The target was a stress-responsive alpha/beta barrel protein from Actinomycetes. The binding site lay across a helical surface and the strands beside it, mixing exposed hydrophobic side chains with charged ones.

Target sequence: MAVRHVFVWRVASGSSQEKIVGILNELPGKLPVIKGWSVGSHQGDTGENGAPWDGALITDFDSWTDLDRYSNDPFHLEVVEKLLPMFADRAVVDFEIGDL

Starting nanobody: EVQLVESGGGLVQAGGSLRLFCAASGFTFSDYFMAWLRQAPGKRREWVALIGLKGRTRYADSVKDRFTISRDNAKNTVSLQMNSLKPEDTAIYFCARDRPRENTLWGQGTQVTVSS

All structures and binding effects described here were computed, and none was measured in an experiment. Numbering is sequential along each chain and follows no antibody scheme.

At the start, the nanobody's Phe33, Leu50 and Pro100 covered a helical patch around the target's Leu77, Val80 and Leu84. Salt bridges surrounded them: the nanobody's Arg56 and Arg58 reached the target's Glu81, its Asp98 reached Arg90, and its Arg101 reached Asp68 and Asp94. Each candidate was made from the running best and compared with it.

The first candidate carried L53T in CDR2, where the leucine only grazed the target's Leu77 and Glu81. The mutation was predicted to be harmful, and the complex could not be placed with confidence. Such marginal contacts did not explain the loss, though a beta-branched threonine may have disturbed the loop's shape.

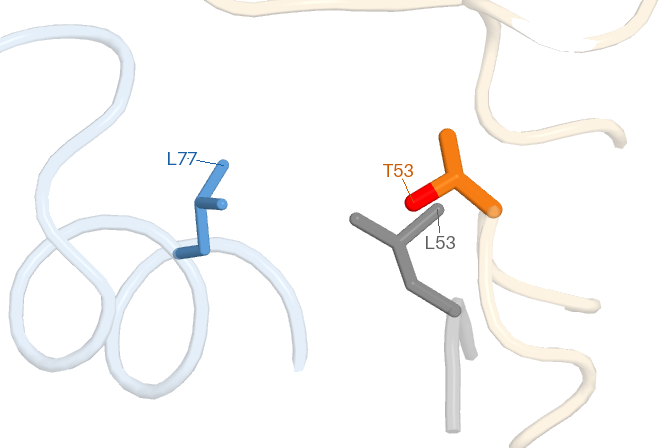
L53T beside the target's Leu77, with the old side chain gray, the new one orange and target residues blue. The close-ups each come from a single predicted structure, whose polar contacts are dashed; a bond that most other predictions lack is treated as absent in the text.

The next candidate combined F33N with L53V at that same peripheral position. Phe33, in CDR1, lay against the target's Leu77, Val80, Glu81 and Leu84. Computed binding went down sharply, leaving no reliable pose. A small polar asparagine probably could not cover this hydrophobic patch as a ring did, although the valine may have shared the blame.

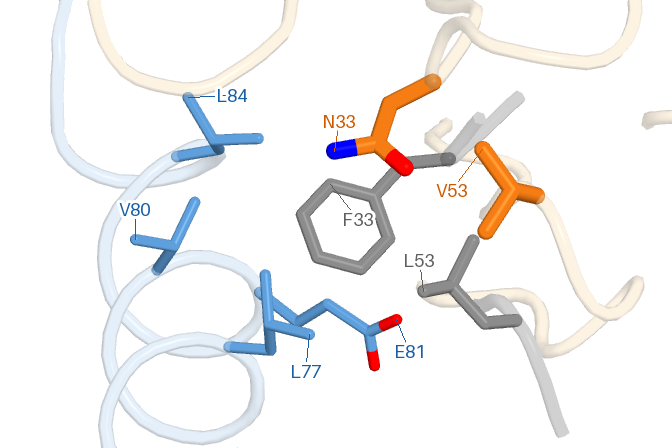
F33N and L53V with the target's Leu77, Val80, Glu81 and Leu84.

In CDR3, P100Y and T104Q came together. Pro100 nestled against the target's His76, Leu77 and Val80, while Thr104 hydrogen-bonded to its Arg90. The result was a large predicted loss with no dependable pose. Both replacements were bulkier, and giving up proline may also have loosened a bend that held the loop against the helix.

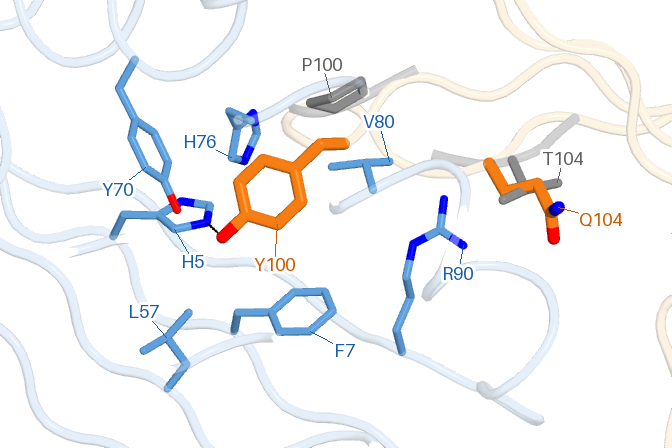
P100Y and T104Q near the target's His76, Val80 and Arg90.

R56Y and R101K replaced two arginines. Arg56 in CDR2 paired with the target's Glu81, and Arg101 in CDR3 lay along its Leu67 and Ser71 while bridging Asp68 and Asp94. The pair was predicted to impair binding severely, and the binding geometry became uncertain. Tyrosine removed one charge outright. Lysine kept the other, but its single amino group may have been a poor substitute for a broad guanidinium spanning two carboxylates.

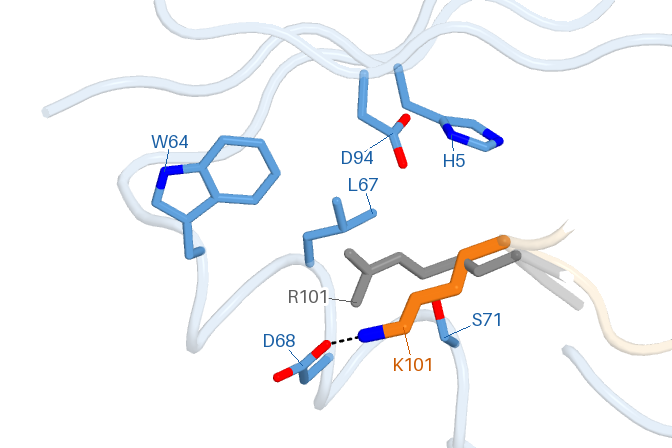
R101K among the target's Leu67, Asp68, Ser71 and Asp94.

Another candidate joined L50D in CDR2 to E102K in CDR3. Leu50 rested on the target's Glu81 and Leu84, whereas Glu102 had no persistent partner. This was predicted to be very harmful, and no trustworthy complex emerged. An aspartate beside Glu81 would be expected to repel it, though the charge reversal at 102 could also have mattered.

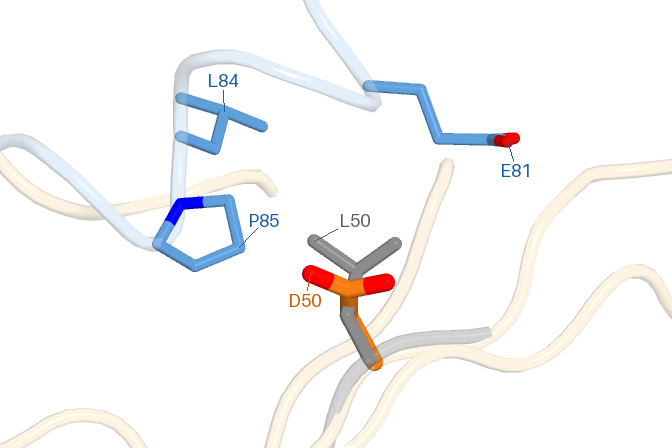
L50D, superposed on the earlier pose, with the target's Glu81, Leu84 and Pro85.

L53T and R56Y were then combined, changing both the leucine that skimmed the target's Leu77 and the arginine paired with its Glu81. Computed binding fell steeply, with the pose unresolved. The drop exceeded that for L53T alone, suggesting that tyrosine at 56 carried its own cost, perhaps through the missing salt bridge.

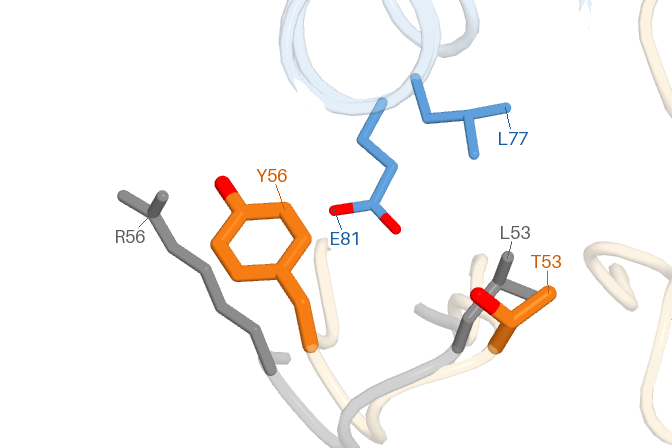
R56Y and L53T near the target's Leu77 and Glu81.

D98E and N103P both altered CDR3. Asp98 touched the target's Leu84 and formed a salt bridge with its Arg90, while Asn103 made no lasting contact. The pair was predicted to improve binding and became the running best. Glu98 kept both interactions, Pro103 found no steady partner, and the nanobody's Leu50 lost its contact with Leu84. The contacts did not explain the gain. Glutamate's extra methylene may have eased the reach to Arg90, or proline may have stiffened the loop.

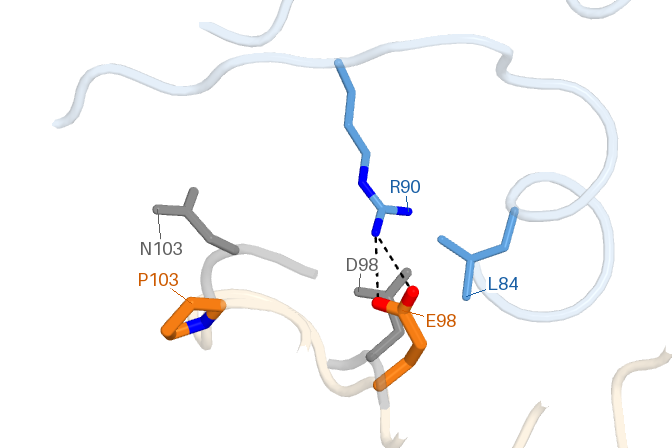
D98E and N103P with the target's Leu84 and Arg90.

On that background came E98L and R99V. Glu98 held the target's Leu84 and Arg90, and the neighbouring Arg99 hydrogen-bonded to its Asn72. A large predicted loss followed, without a credible pose. Leucine might have suited Leu84, but neither aliphatic side chain could replace the polar interaction it removed.

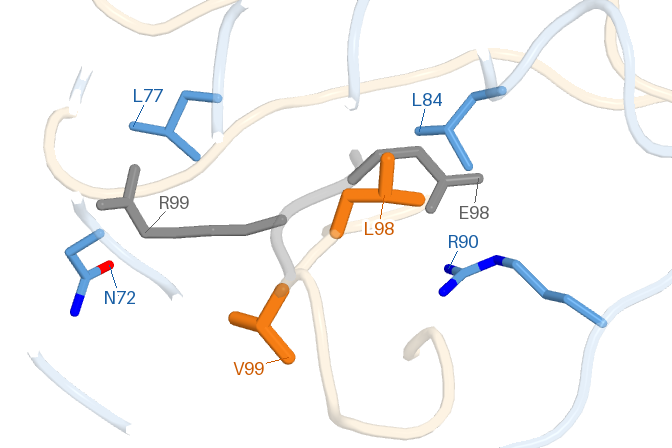
E98L and R99V near the target's Asn72, Leu84 and Arg90.

F33W and P100Y enlarged two nanobody residues that shared the target's Leu77 and Val80, with Phe33 also reaching Leu84 and Pro100 reaching His76. They were predicted to weaken binding greatly, and the nanobody had no well-defined placement. Crowding seemed a likely cause. Tyr100 had now appeared in two poor candidates, though never alone.

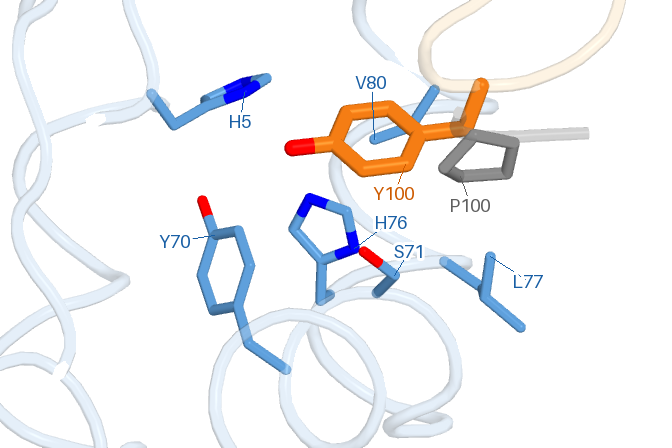
P100Y against the target's His76, Leu77 and Val80.

G52V was paired with R101Q. Gly52 in CDR2 made only glancing contact with the target's Glu81, while Arg101 bridged its Asp68 and Asp94. Computed binding dropped a long way, and the pose was unreliable. Neutral glutamine could not form those salt bridges, and valine may have been too bulky for a position that had held no side chain.

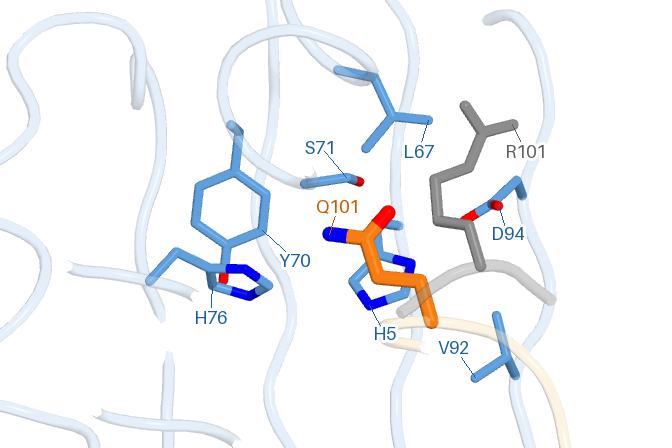
R101Q near the target's Leu67, Ser71 and Asp94.

The same two positions, one skimming the target's Glu81 and the other spanning its two aspartates, next received G52Q and R101K. This was also predicted to be strongly harmful, with no settled geometry. Keeping a positive charge at 101 did not rescue this pairing, but the loss of glycine remained an equally possible cause.

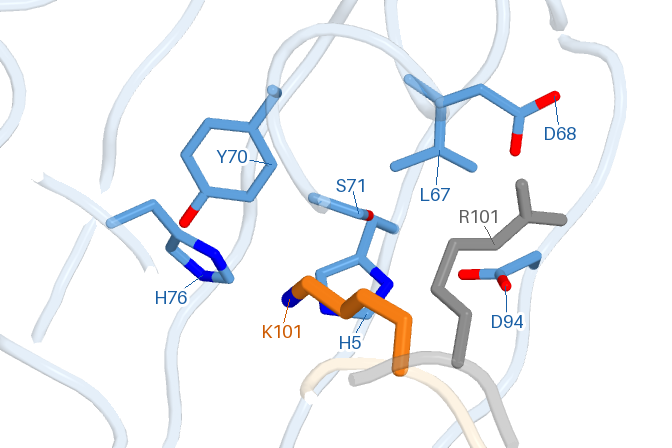
R101K, superposed on the earlier pose, with the target's Leu67, Asp68, Ser71 and Asp94.

F29V in CDR1 came with P103N, which restored the original CDR3 asparagine. Neither Phe29 nor Pro103 had been in regular contact with the target. The outcome was a predicted gain, and this candidate became the running best. Val29 stayed clear of the target, but Asn103 hydrogen-bonded to the backbone of the target's Val92. The nanobody's Arg99 and Glu102 gained backbone hydrogen bonds to Arg90, Thr104 lost its earlier bond to that residue, and Leu53 settled onto Leu77. Removing proline may have let CDR3 lie more closely along the target's strand, though an indirect effect of Val29 could not be excluded.

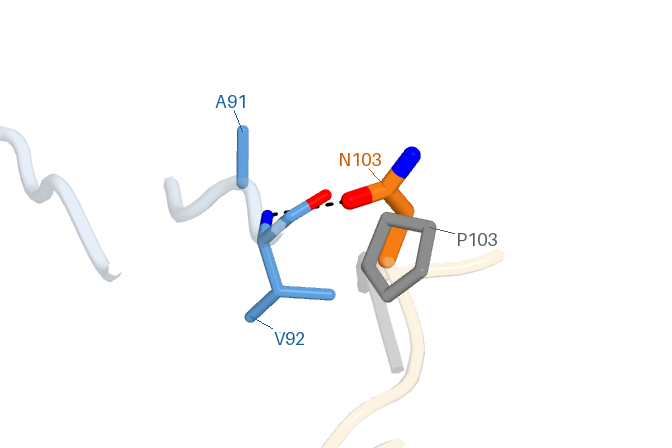
P103N, with the old binder superposed on the new pose, beside the target's Ala91 and Val92.

L50S and L53Q made CDR2 more polar. In the running best, Leu50 lay against the target's Glu81, Leu84 and Pro85, and Leu53 against its Leu77. The pair was predicted to be harmless, with no real gain, and was not kept. Neither new residue held a contact, and the nanobody's Phe33 slipped off Leu77 and Val80. Elsewhere, its framework Arg45 made a backbone hydrogen bond with the target's Ser13, Arg58 traded packing on Glu81 for a bond to that residue's backbone, and Asn103 met Ala91. These contacts may have compensated. Neither leucine seemed essential, which fitted the idea that charge had been the trouble with Asp50.

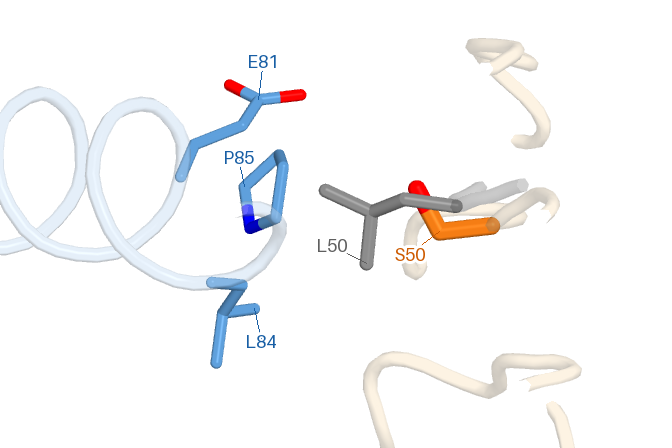
L50S with the target's Glu81, Leu84 and Pro85.

R99I and R101P returned to CDR3. Arg99 bonded to the target's Asn72 and, through a backbone hydrogen bond, to Arg90, while Arg101 still spanned Asp68 and Asp94. Binding was predicted to weaken drastically, and no convincing pose remained. Two positive charges were gone, and a second proline directly after Pro100 may have distorted the loop.

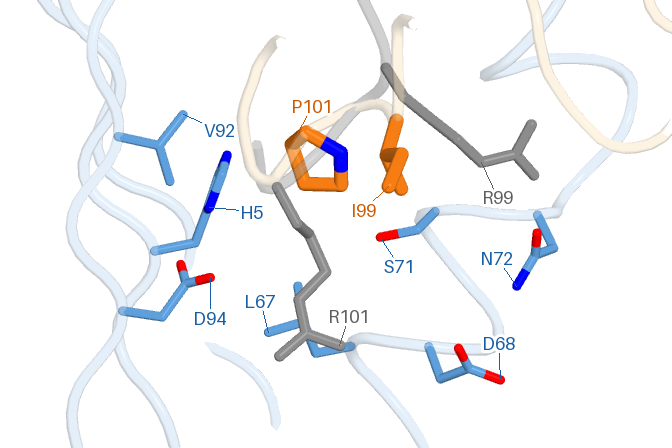
R99I and R101P near the target's Asp68, Asn72 and Asp94.

F33H alone changed the ring that covered the target's Leu77, Val80, Glu81 and Leu84. Computed binding was essentially unchanged, so the running best stood. His33 still lay against Glu81 and Leu84 and added a hydrogen bond to Glu81, but it no longer reached Leu77 or Val80. The nanobody's Arg45, Arg58 and Asn103 shifted as they had with L50S and L53Q, while Leu50 left Glu81 and Leu53 left Leu77. The polar gains apparently balanced the lost hydrophobic cover.

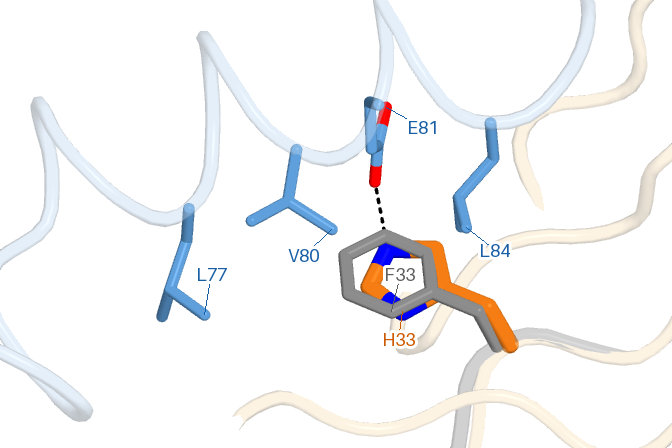
F33H with the target's Leu77, Val80, Glu81 and Leu84.

E98Y and R101H put rings in place of the nanobody residues that paired with the target's Arg90 and with its Asp68 and Asp94. The predicted loss was large, although here the contacts could be read. Tyr98 lay against Val80, Leu84 and Arg90. His101 kept Leu67 and Ser71 and hydrogen-bonded to the serine, and Thr104 regained a bond to Arg90. The salt bridges at both mutated positions had vanished, however, suggesting that extra packing could not replace charge pairing.

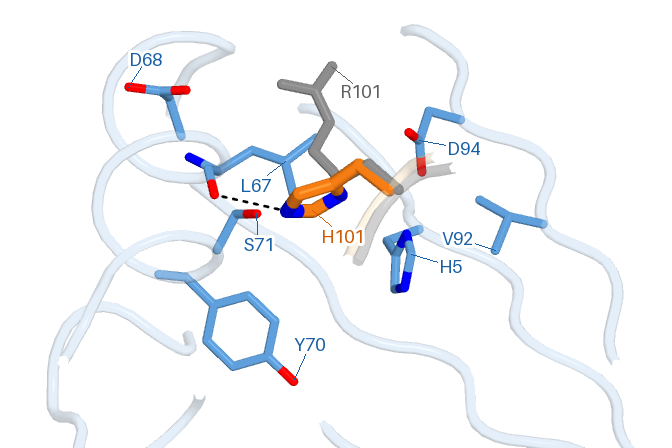
R101H among the target's Leu67, Asp68, Ser71 and Asp94.

F33P was tried with E102N. Phe33 covered the target's helical patch from Leu77 to Leu84, and Glu102 made a backbone hydrogen bond to its Arg90. Together they were predicted to impair binding heavily, leaving the pose in doubt. Proline seemed the likelier culprit, since it removed the aromatic face and restricted the backbone, whereas asparagine could in principle have kept a main-chain bond.

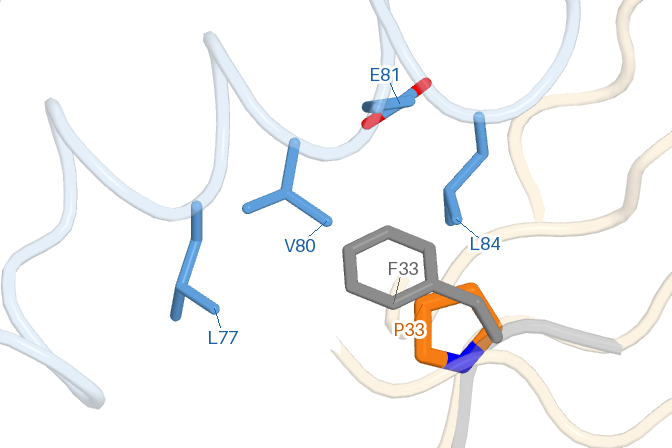
F33P, superposed on the earlier pose, with the target's Leu77, Val80, Glu81 and Leu84.

F33Y, made alone, added a hydroxyl to the ring lying on the target's Leu77, Val80, Glu81 and Leu84. It was predicted to strengthen binding and became the running best. Tyr33 gave up Leu77 but kept the other three and hydrogen-bonded to Glu81. The surrounding contacts shifted just as they had with histidine, so those shifts alone were unlikely to explain the gain. Tyrosine's advantage was probably that it bonded to Glu81 while still covering Val80.

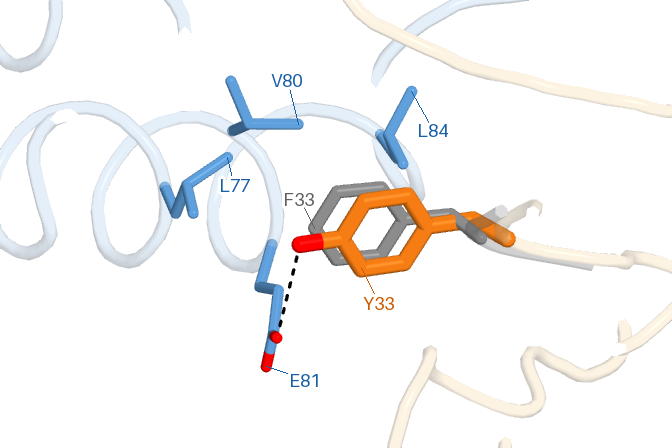
F33Y with the target's Leu77, Val80, Glu81 and Leu84.

E98Q and T104Q changed two nanobody partners of the target's Arg90. Glu98 formed the salt bridge and also touched Leu84, while Thr104 made a backbone-to-backbone hydrogen bond. Computed binding went down sharply, and no pose could be trusted. Glutamine kept the size of Glu98 without its charge, again pointing to the salt bridge, although Gln104 had also featured in an earlier large loss.

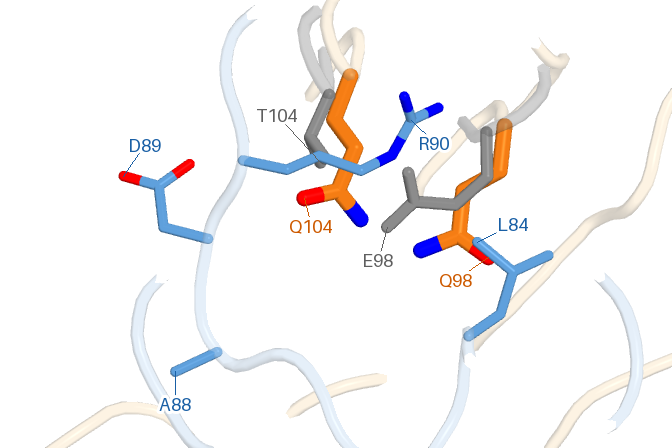
E98Q and T104Q near the target's Leu84, Asp89 and Arg90.

The best design overall was therefore the F33Y candidate, which differed from the start by F29V, F33Y and D98E. It was predicted to bind far better than the starting nanobody, with a confidently modelled interface.

Final nanobody: EVQLVESGGGLVQAGGSLRLFCAASGFTVSDYYMAWLRQAPGKRREWVALIGLKGRTRYADSVKDRFTISRDNAKNTVSLQMNSLKPEDTAIYFCARERPRENTLWGQGTQVTVSS

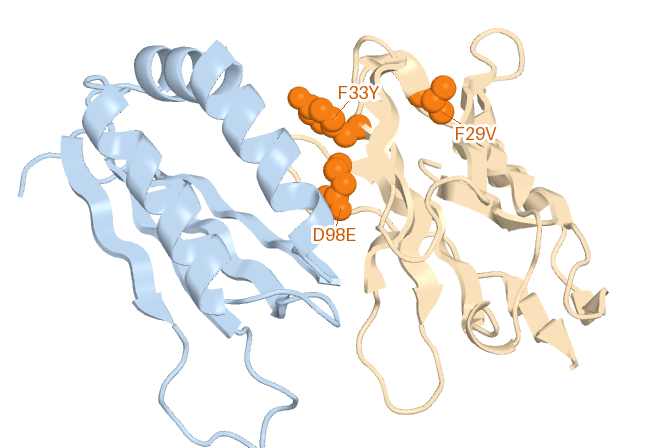
The final complex, with the target pale blue, the nanobody pale orange and the side chains that differ from the start as orange spheres.

On the target's helical patch, the predictions favored an aromatic ring at nanobody position 33 that could cover Val80 and Leu84 and donate a hydrogen bond to Glu81, with tyrosine the best of those tried. A compact Pro100 against His76 and Val80 and the framework Trp47 on Pro85 completed that surface. On either side, they favored complementary charges: an acid at 98 for the target's Arg90, and arginine at 101 for its Asp68 and Asp94.

The favored pose also ran CDR3 along the target's strand, with Arg99, Glu102 and Thr104 making backbone hydrogen bonds to Arg90, and Asn103 bonding to the backbone of Val92. The framework extended the interface, with Arg44 pairing with the target's Asp54, and Arg45 and Trp106 engaging its Asp89, though these positions were never varied.

The predictions disfavored removing the charge at 98, replacing Arg101, adding bulk at 100 or 104, losing the ring at 33, placing an acid at 50 beside the target's Glu81, and substituting Gly52, Arg56 or Arg99. These warnings came from paired mutations, so the share of each remained an inference. Threonine at 53 was predicted to be harmful on its own, whereas neutral Ser50 and Gln53 were tolerated together.